Designing a minibinder against a DUF1428 family protein from Bacillaceae

The site on this DUF1428 family protein poses a mixed chemical problem. Its helices display methionine, leucine and tyrosine side chains among lysines and carboxylates, so a binder must cover nonpolar surface while accommodating charges that are costly to take out of water.

Target sequence: MYTVLCFFRVKKKNVEQFVKMTRKSGDILESHGTISHHVYFSNMLTGRQGSMGVLNLMEVDEDEELLMAQSVFNSEDHYYEVMKSVKSNDMIHYLDEYLKDLVEMTRVVTSSFTTKHPQ

Starting binder, 91 residues: NNPTPEEIRQKKEDMKVFKDLNALVDRVFDLLDASPSLANQAEARRILAEFKRKVAEYASKASKTVLGIAAVMVRRQEQAIADAAEEDARQ

The two are predicted to dock like this:
Amino acid sequence: MYTVLCFFRVKKKNVEQFVKMTRKSGDILESHGTISHHVYFSNMLTGRQGSMGVLNLMEVDEDEELLMAQSVFNSEDHYYEVMKSVKSNDMIHYLDEYLKDLVEMTRVVTSSFTTKHPQ
Amino acid sequence: NNPTPEEIRQKKEDMKVFKDLNALVDRVFDLLDASPSLANQAEARRILAEFKRKVAEYASKASKTVLGIAAVMVRRQEQAIADAAEEDARQ
């Protein structure tokens, strides 16, 4: 399994529109082979049982919400296949450009994780 | 290498068209997701008619790419209304 997590700091006034656009992009990804795509709202951002909370790592302004999008793929190779497949999709291009109007791209945090231990 | 002034203007116009049409699509799906009722089906059809009128208004200034996306949006709205009618009839 190969999982991509993206964290977005979204102005509260834009959250509804951002979620709609991101889910539409996710639907296109799923139609091109992505196993699953989900958008998550923040719930508990402070640490629990002695752990560090995500707010220690990411500054979220009072007028913002922290959202996370998760996309799951069979493998890293599968991820690149899907990305290549959607590259020519005109709809996803316009959705991605719209998302850039809703978030500050320099404040987006992207990460990837795998169940396969790297060598 | 750099986009021409006309390419910049066309991209800006296309994005405005996309956002306007997408807002209407969102209203249709919001109605039908809330309930597949006959009242919501009728309102969704009125919004789809407005969508089609706006596509006709935009046809002279939007790119073929955006107009192609608009055609996809029409088909998706038509399918959503048909699915809502089928769901409502099963009750």

All structures and binding outcomes here come from computational prediction rather than measurement.

Initially, binder helix 1 lays D14, M15, F18 and K19 along the target helix bearing Y94 and Y98, while its N22, D26 and D30 face target K20 and K24. Binder helix 3 sets T65, V66, I69 and M73 against the patch formed by target D90, M91 and Y94. Each candidate is compared with the parent sequence, the best design so far.

1. With D14→F and I69→D, predicted binding is sharply reduced. In the parent sequence, binder D14 hydrogen-bonds to target Y94, and binder I69 rests against target D90, M91 and Y94. The candidate cannot be placed reliably on the target. A carboxylate at 69 may be partly buried and repelled by target D90, but phenylalanine at 14 also removes a hydrogen-bonding group, so either edit could be responsible. Neither is kept.

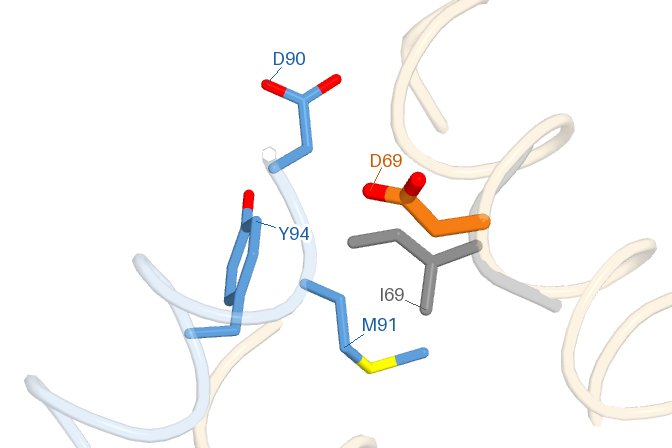
Binder I69→D, overlaid on the earlier pose beside target D90, M91 and Y94, with the old side chain gray, the new one orange and target residues blue. In every panel, a dashed line is a polar contact in that particular model; some don't hold up in repeat predictions, and the text doesn't count them.

2. The candidate carrying F29→I, K52→E and T65→R ranks higher and becomes the parent sequence. Binder T65 touched only target D90, whereas the longer arginine forms a salt bridge with it and also reaches target H93 and Y94. Binder I29 just grazes target K24, and position 52 makes no lasting contact before or after. Arginine is the likeliest contributor, although this candidate does not isolate it.

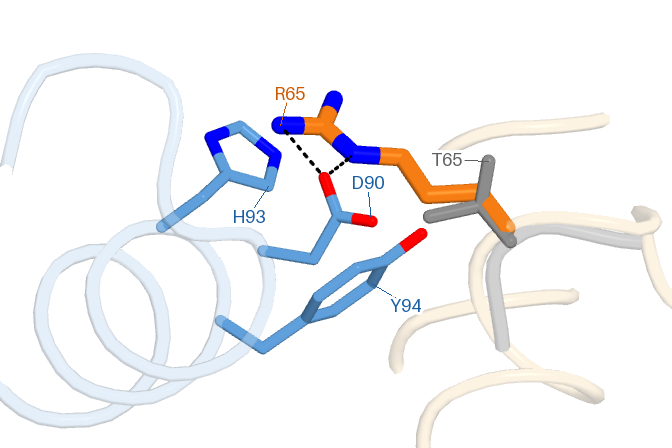
Binder T65→R with target D90, H93 and Y94.

3. D30→Y is predicted to be harmful and is dropped. The binder's aspartate formed a salt bridge with target K20, while tyrosine finds no steady partner. Losing that charge pair apparently outweighs any relief of repulsion from nearby target E16.

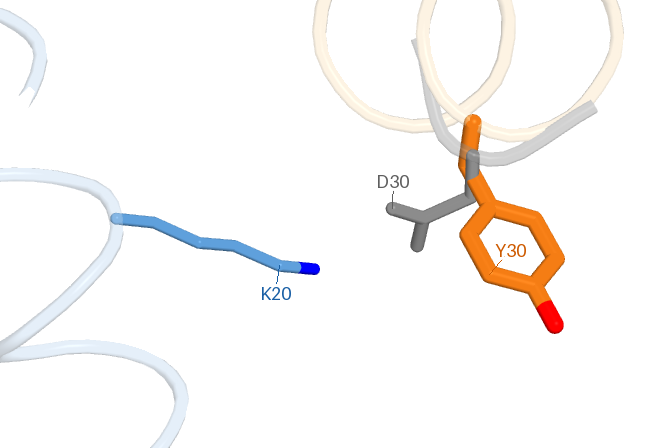
Binder D30→Y with target K20.

4. M15→Y with K64→P gives lower predicted affinity, so the parent sequence stands. Binder M15 lay across target Y94, E97 and Y98. Tyrosine leaves target Y94 and hydrogen-bonds to target D101, which loses its salt bridge with binder K19. That may be a poor exchange, though proline, which has no stable target contact, could also affect the backbone at the start of helix 3.

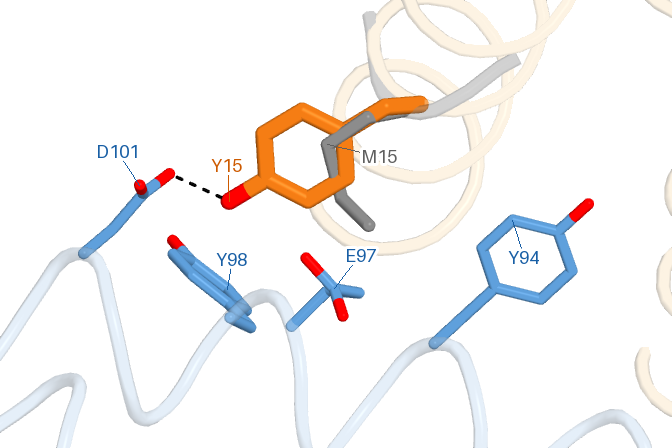
Binder M15→Y with target Y94, E97, Y98 and D101.

5. I69→K ranks far lower and is discarded. Isoleucine fitted against target D90, M91 and Y94, and with lysine no dependable binding arrangement emerges. Even a charge complementary to target D90 fails here, which suggests that this position is too enclosed for a charged group, in keeping with the earlier aspartate result.

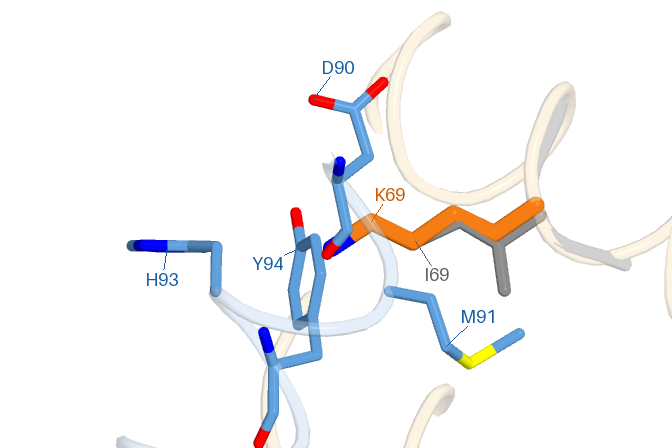
Binder I69→K, overlaid on the earlier pose beside target D90, M91, H93 and Y94.

6. Together, F18→A and K19→R are predicted to be very harmful, and neither is retained. Binder F18 sat among target M21, M91, Y94, L95 and Y98, while binder K19 touched target Y98 and paired with target D101. The candidate's placement is uncertain. Removing the ring probably leaves a hydrophobic hollow unfilled, a more drastic change than exchanging two cations, but the effects are not separated.

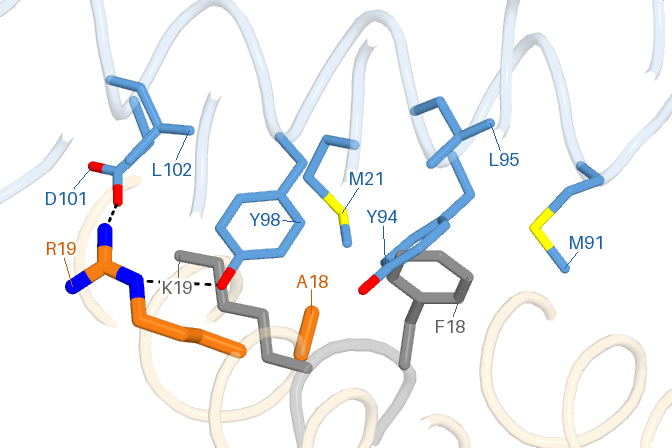
Binder F18→A and K19→R with target M21, M91, Y94, L95, Y98, D101 and L102.

7. After P3→E and K11→H, predicted binding is essentially unchanged, and the parent sequence stays. Binder position 3 lies in a loop and engages the target in neither form. Histidine at 11 still touches target E97 but gives up lysine's salt bridge, suggesting that this particular charge pair is dispensable.

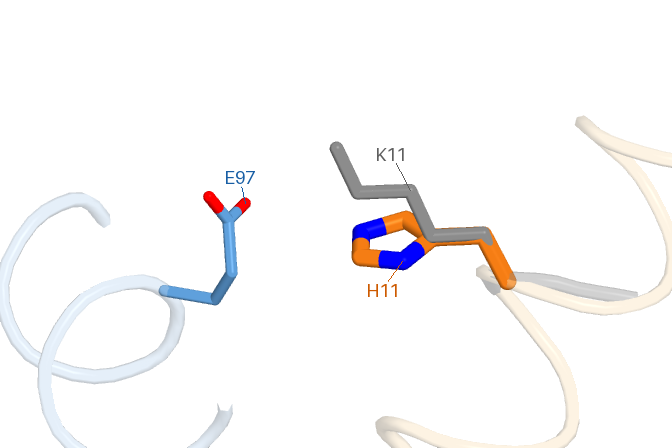
Binder K11→H with target E97.

8. V25→E is predicted to be harmless, with no clear gain, and is not adopted. Valine only brushed target K24, and glutamate forms a salt bridge with it. An exposed ion pair may recover little more than the cost of displacing water from its charges.

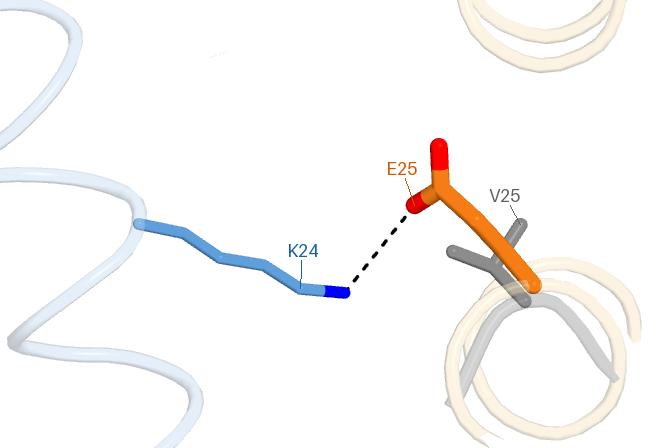
Binder V25→E with target K24.

9. Predicted affinity is lower with K19→L and R65→T, so both are rejected. Leucine keeps contact with target Y98 but cannot pair with target D101. Threonine still touches target D90 but loses the salt bridge and the reach to target H93 and Y94. This fits a useful role for binder R65, although two charge pairs disappear at once.

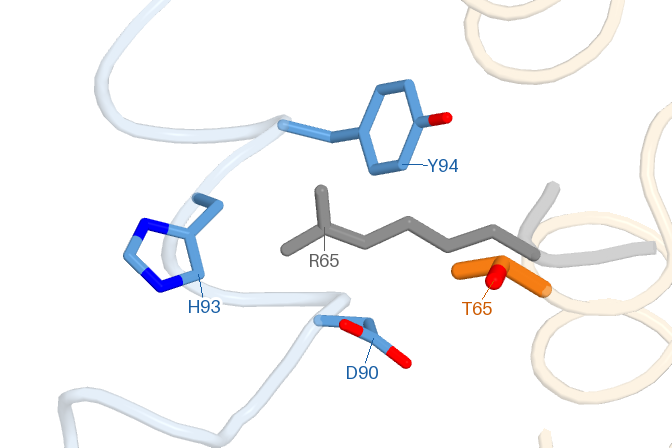
Binder R65→T with target D90, H93 and Y94.

10. The V72→F candidate ranks about level with the parent sequence and does not replace it. Valine had no persistent target contact, while the larger ring reaches target M91. Binder F18 meanwhile loses touch with target M21, and the added packing brings no evident net benefit.

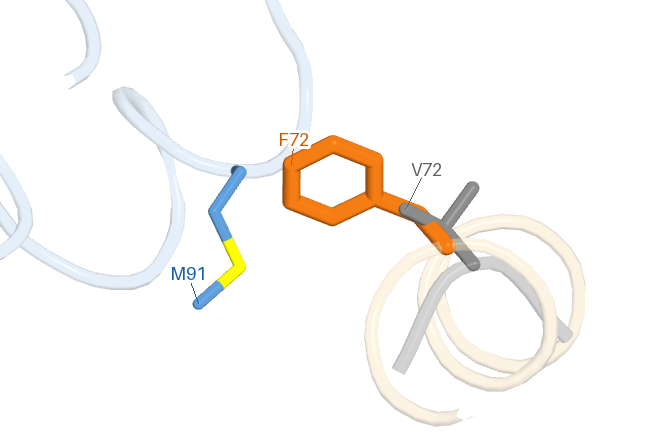
Binder V72→F with target M91.

11. Combining K11→L, D14→E and I29→A greatly reduces predicted binding, and none is carried forward. Previously, binder K11 paired with target E97, binder D14 lay against target Y94, and binder I29 skimmed target K24. No trustworthy complex is obtained, so contacts cannot identify the cause. Since histidine was tolerated at 11, the lost salt bridge alone is an unlikely explanation.

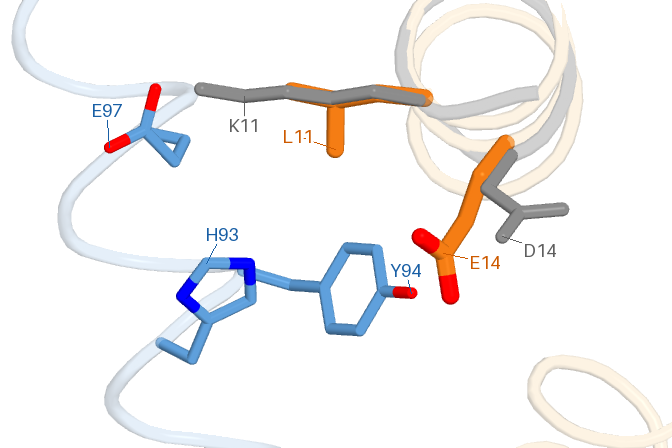
Binder K11→L and D14→E, overlaid on the earlier pose beside target H93, Y94 and E97.

12. V66→F with I69→A is predicted to be helpful, and both enter the parent sequence. Binder F66 keeps valine's contact with target Y94 and adds a backbone hydrogen bond to it, while binder D14 and S63 also gain hydrogen bonds to that tyrosine. Alanine retains target D90 and Y94 but loses M91, and binder F18 loses target M21, M91 and Y98. Redistributing bulk may let the binder settle around the tyrosine. Position 69 evidently can accept a small nonpolar residue, at least alongside F66.

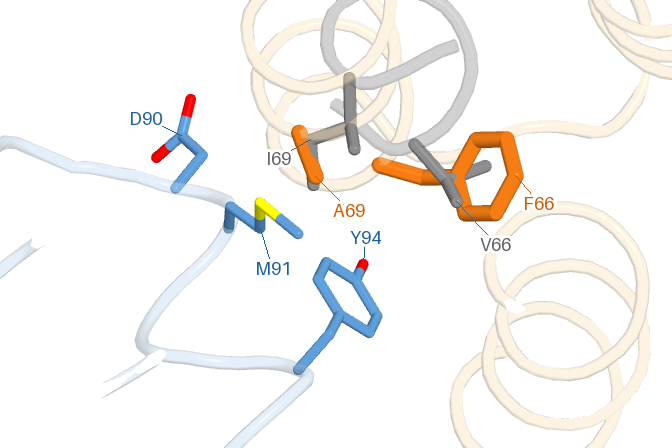
Binder V66→F and I69→A with target D90, M91 and Y94.

13. With N2→D and D30→R, the candidate ranks much lower and is set aside. Binder position 2 has no regular target partner in either form. At 30, the salt bridge to target K20 gives way to two neighboring positive charges, and binder R76 also loses its pairing with target D27. Taken with the tyrosine result, this points to a preference for an acid at 30.

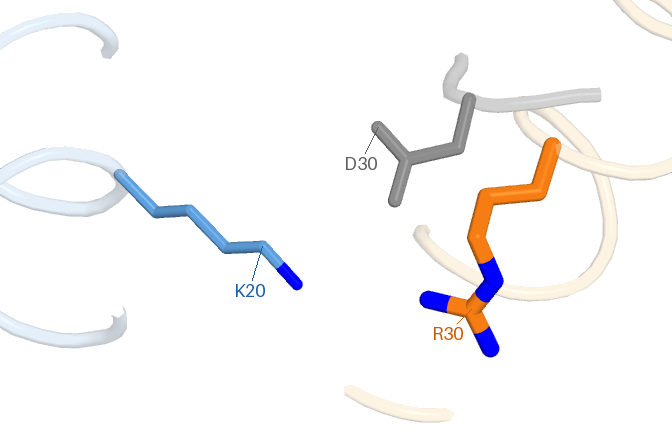
Binder D30→R with target K20.

14. G68→S improves predicted binding and joins the parent sequence. Glycine scarcely met target D90, whereas serine sits against it and forms a hydrogen bond. Binder R65 also regains its salt bridge to that aspartate. Better pairing of the carboxylate seems to outweigh losses elsewhere, including the hydrogen bond between binder S63 and target Y94.

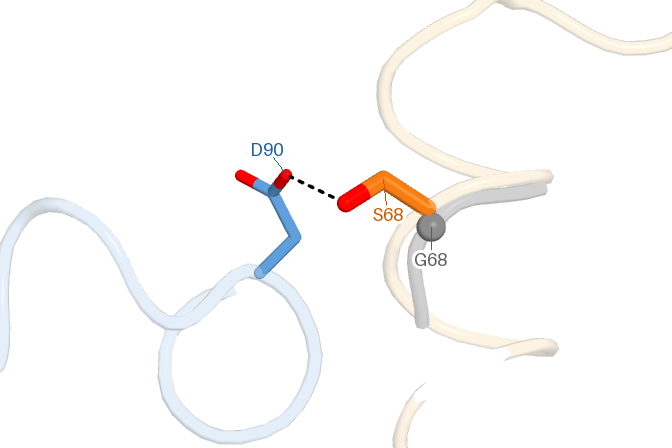
Binder G68→S with target D90.

15. For K11→G with N22→Y, predicted affinity is far lower, and the parent sequence is retained. Binder K11 had paired with target E97, and binder N22 had hydrogen-bonded to target K24. The candidate has no well-defined docking position. Tyrosine may crowd the interface and glycine may loosen helix 1, but both explanations are conjecture.

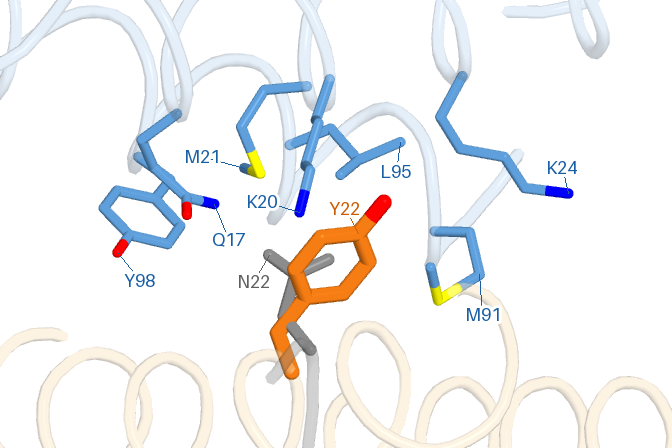
Binder N22→Y with target Q17, K20, M21, K24, M91, L95 and Y98.

16. Made together, V25→E and V72→F improve predicted binding and are kept. Glutamate turns a glancing contact with target K24 into packing and a salt bridge. Binder V72 already touched target M91 in this parent sequence, and phenylalanine extends to target I28 and N89 as well. Each edit was neutral alone in an earlier background, so the gain may reflect their combination or the intervening edits in helix 3.

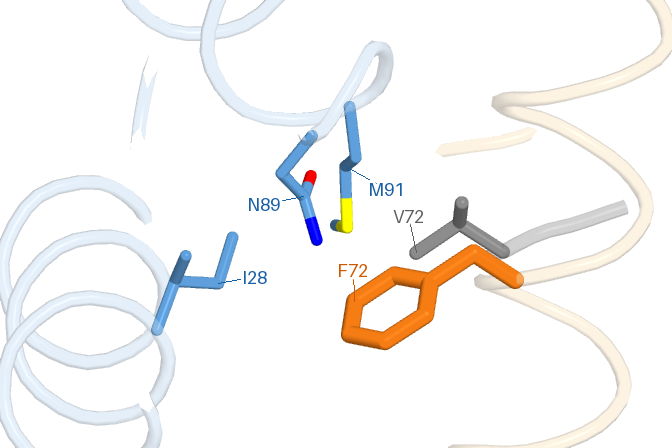
Binder V72→F with target I28, N89 and M91.

This last candidate is the best overall and ranks far higher than the start. It carries V25→E, F29→I, K52→E, T65→R, V66→F, G68→S, I69→A and V72→F.

Final binder: NNPTPEEIRQKKEDMKVFKDLNALEDRVIDLLDASPSLANQAEARRILAEFERKVAEYASKASKRFLSAAAFMVRRQEQAIADAAEEDARQ

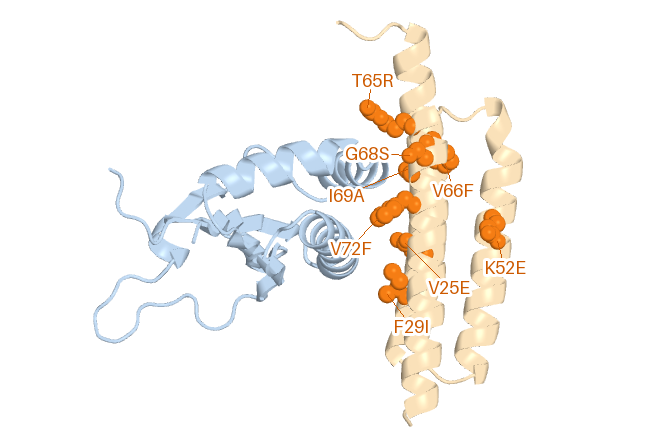
The final complex, with the target pale blue, the binder pale orange and side chains that differ from the start as orange spheres.

The predictions favor a binder that surrounds target Y94, with nonpolar packing from binder M15, F18, F66 and A69 and hydrogen bonds from binder D14, S63 and the backbone at 66. Next to this center, hydrophobic binder F72 and M73 cover target M91.

Around the edge, they favor complementary polar groups. Binder R65 and S68 engage target D90, and binder K19 pairs with target D101. Binder N22 and the acids at 25, 26 and 30 meet target K20 and K24.

The clearest things to avoid are a charge at binder position 69 and loss of the acid at 30. Alanine at 18, tyrosine at 15 or 22, and replacement of binder D14 also look unfavorable, though each is seen only alongside other edits.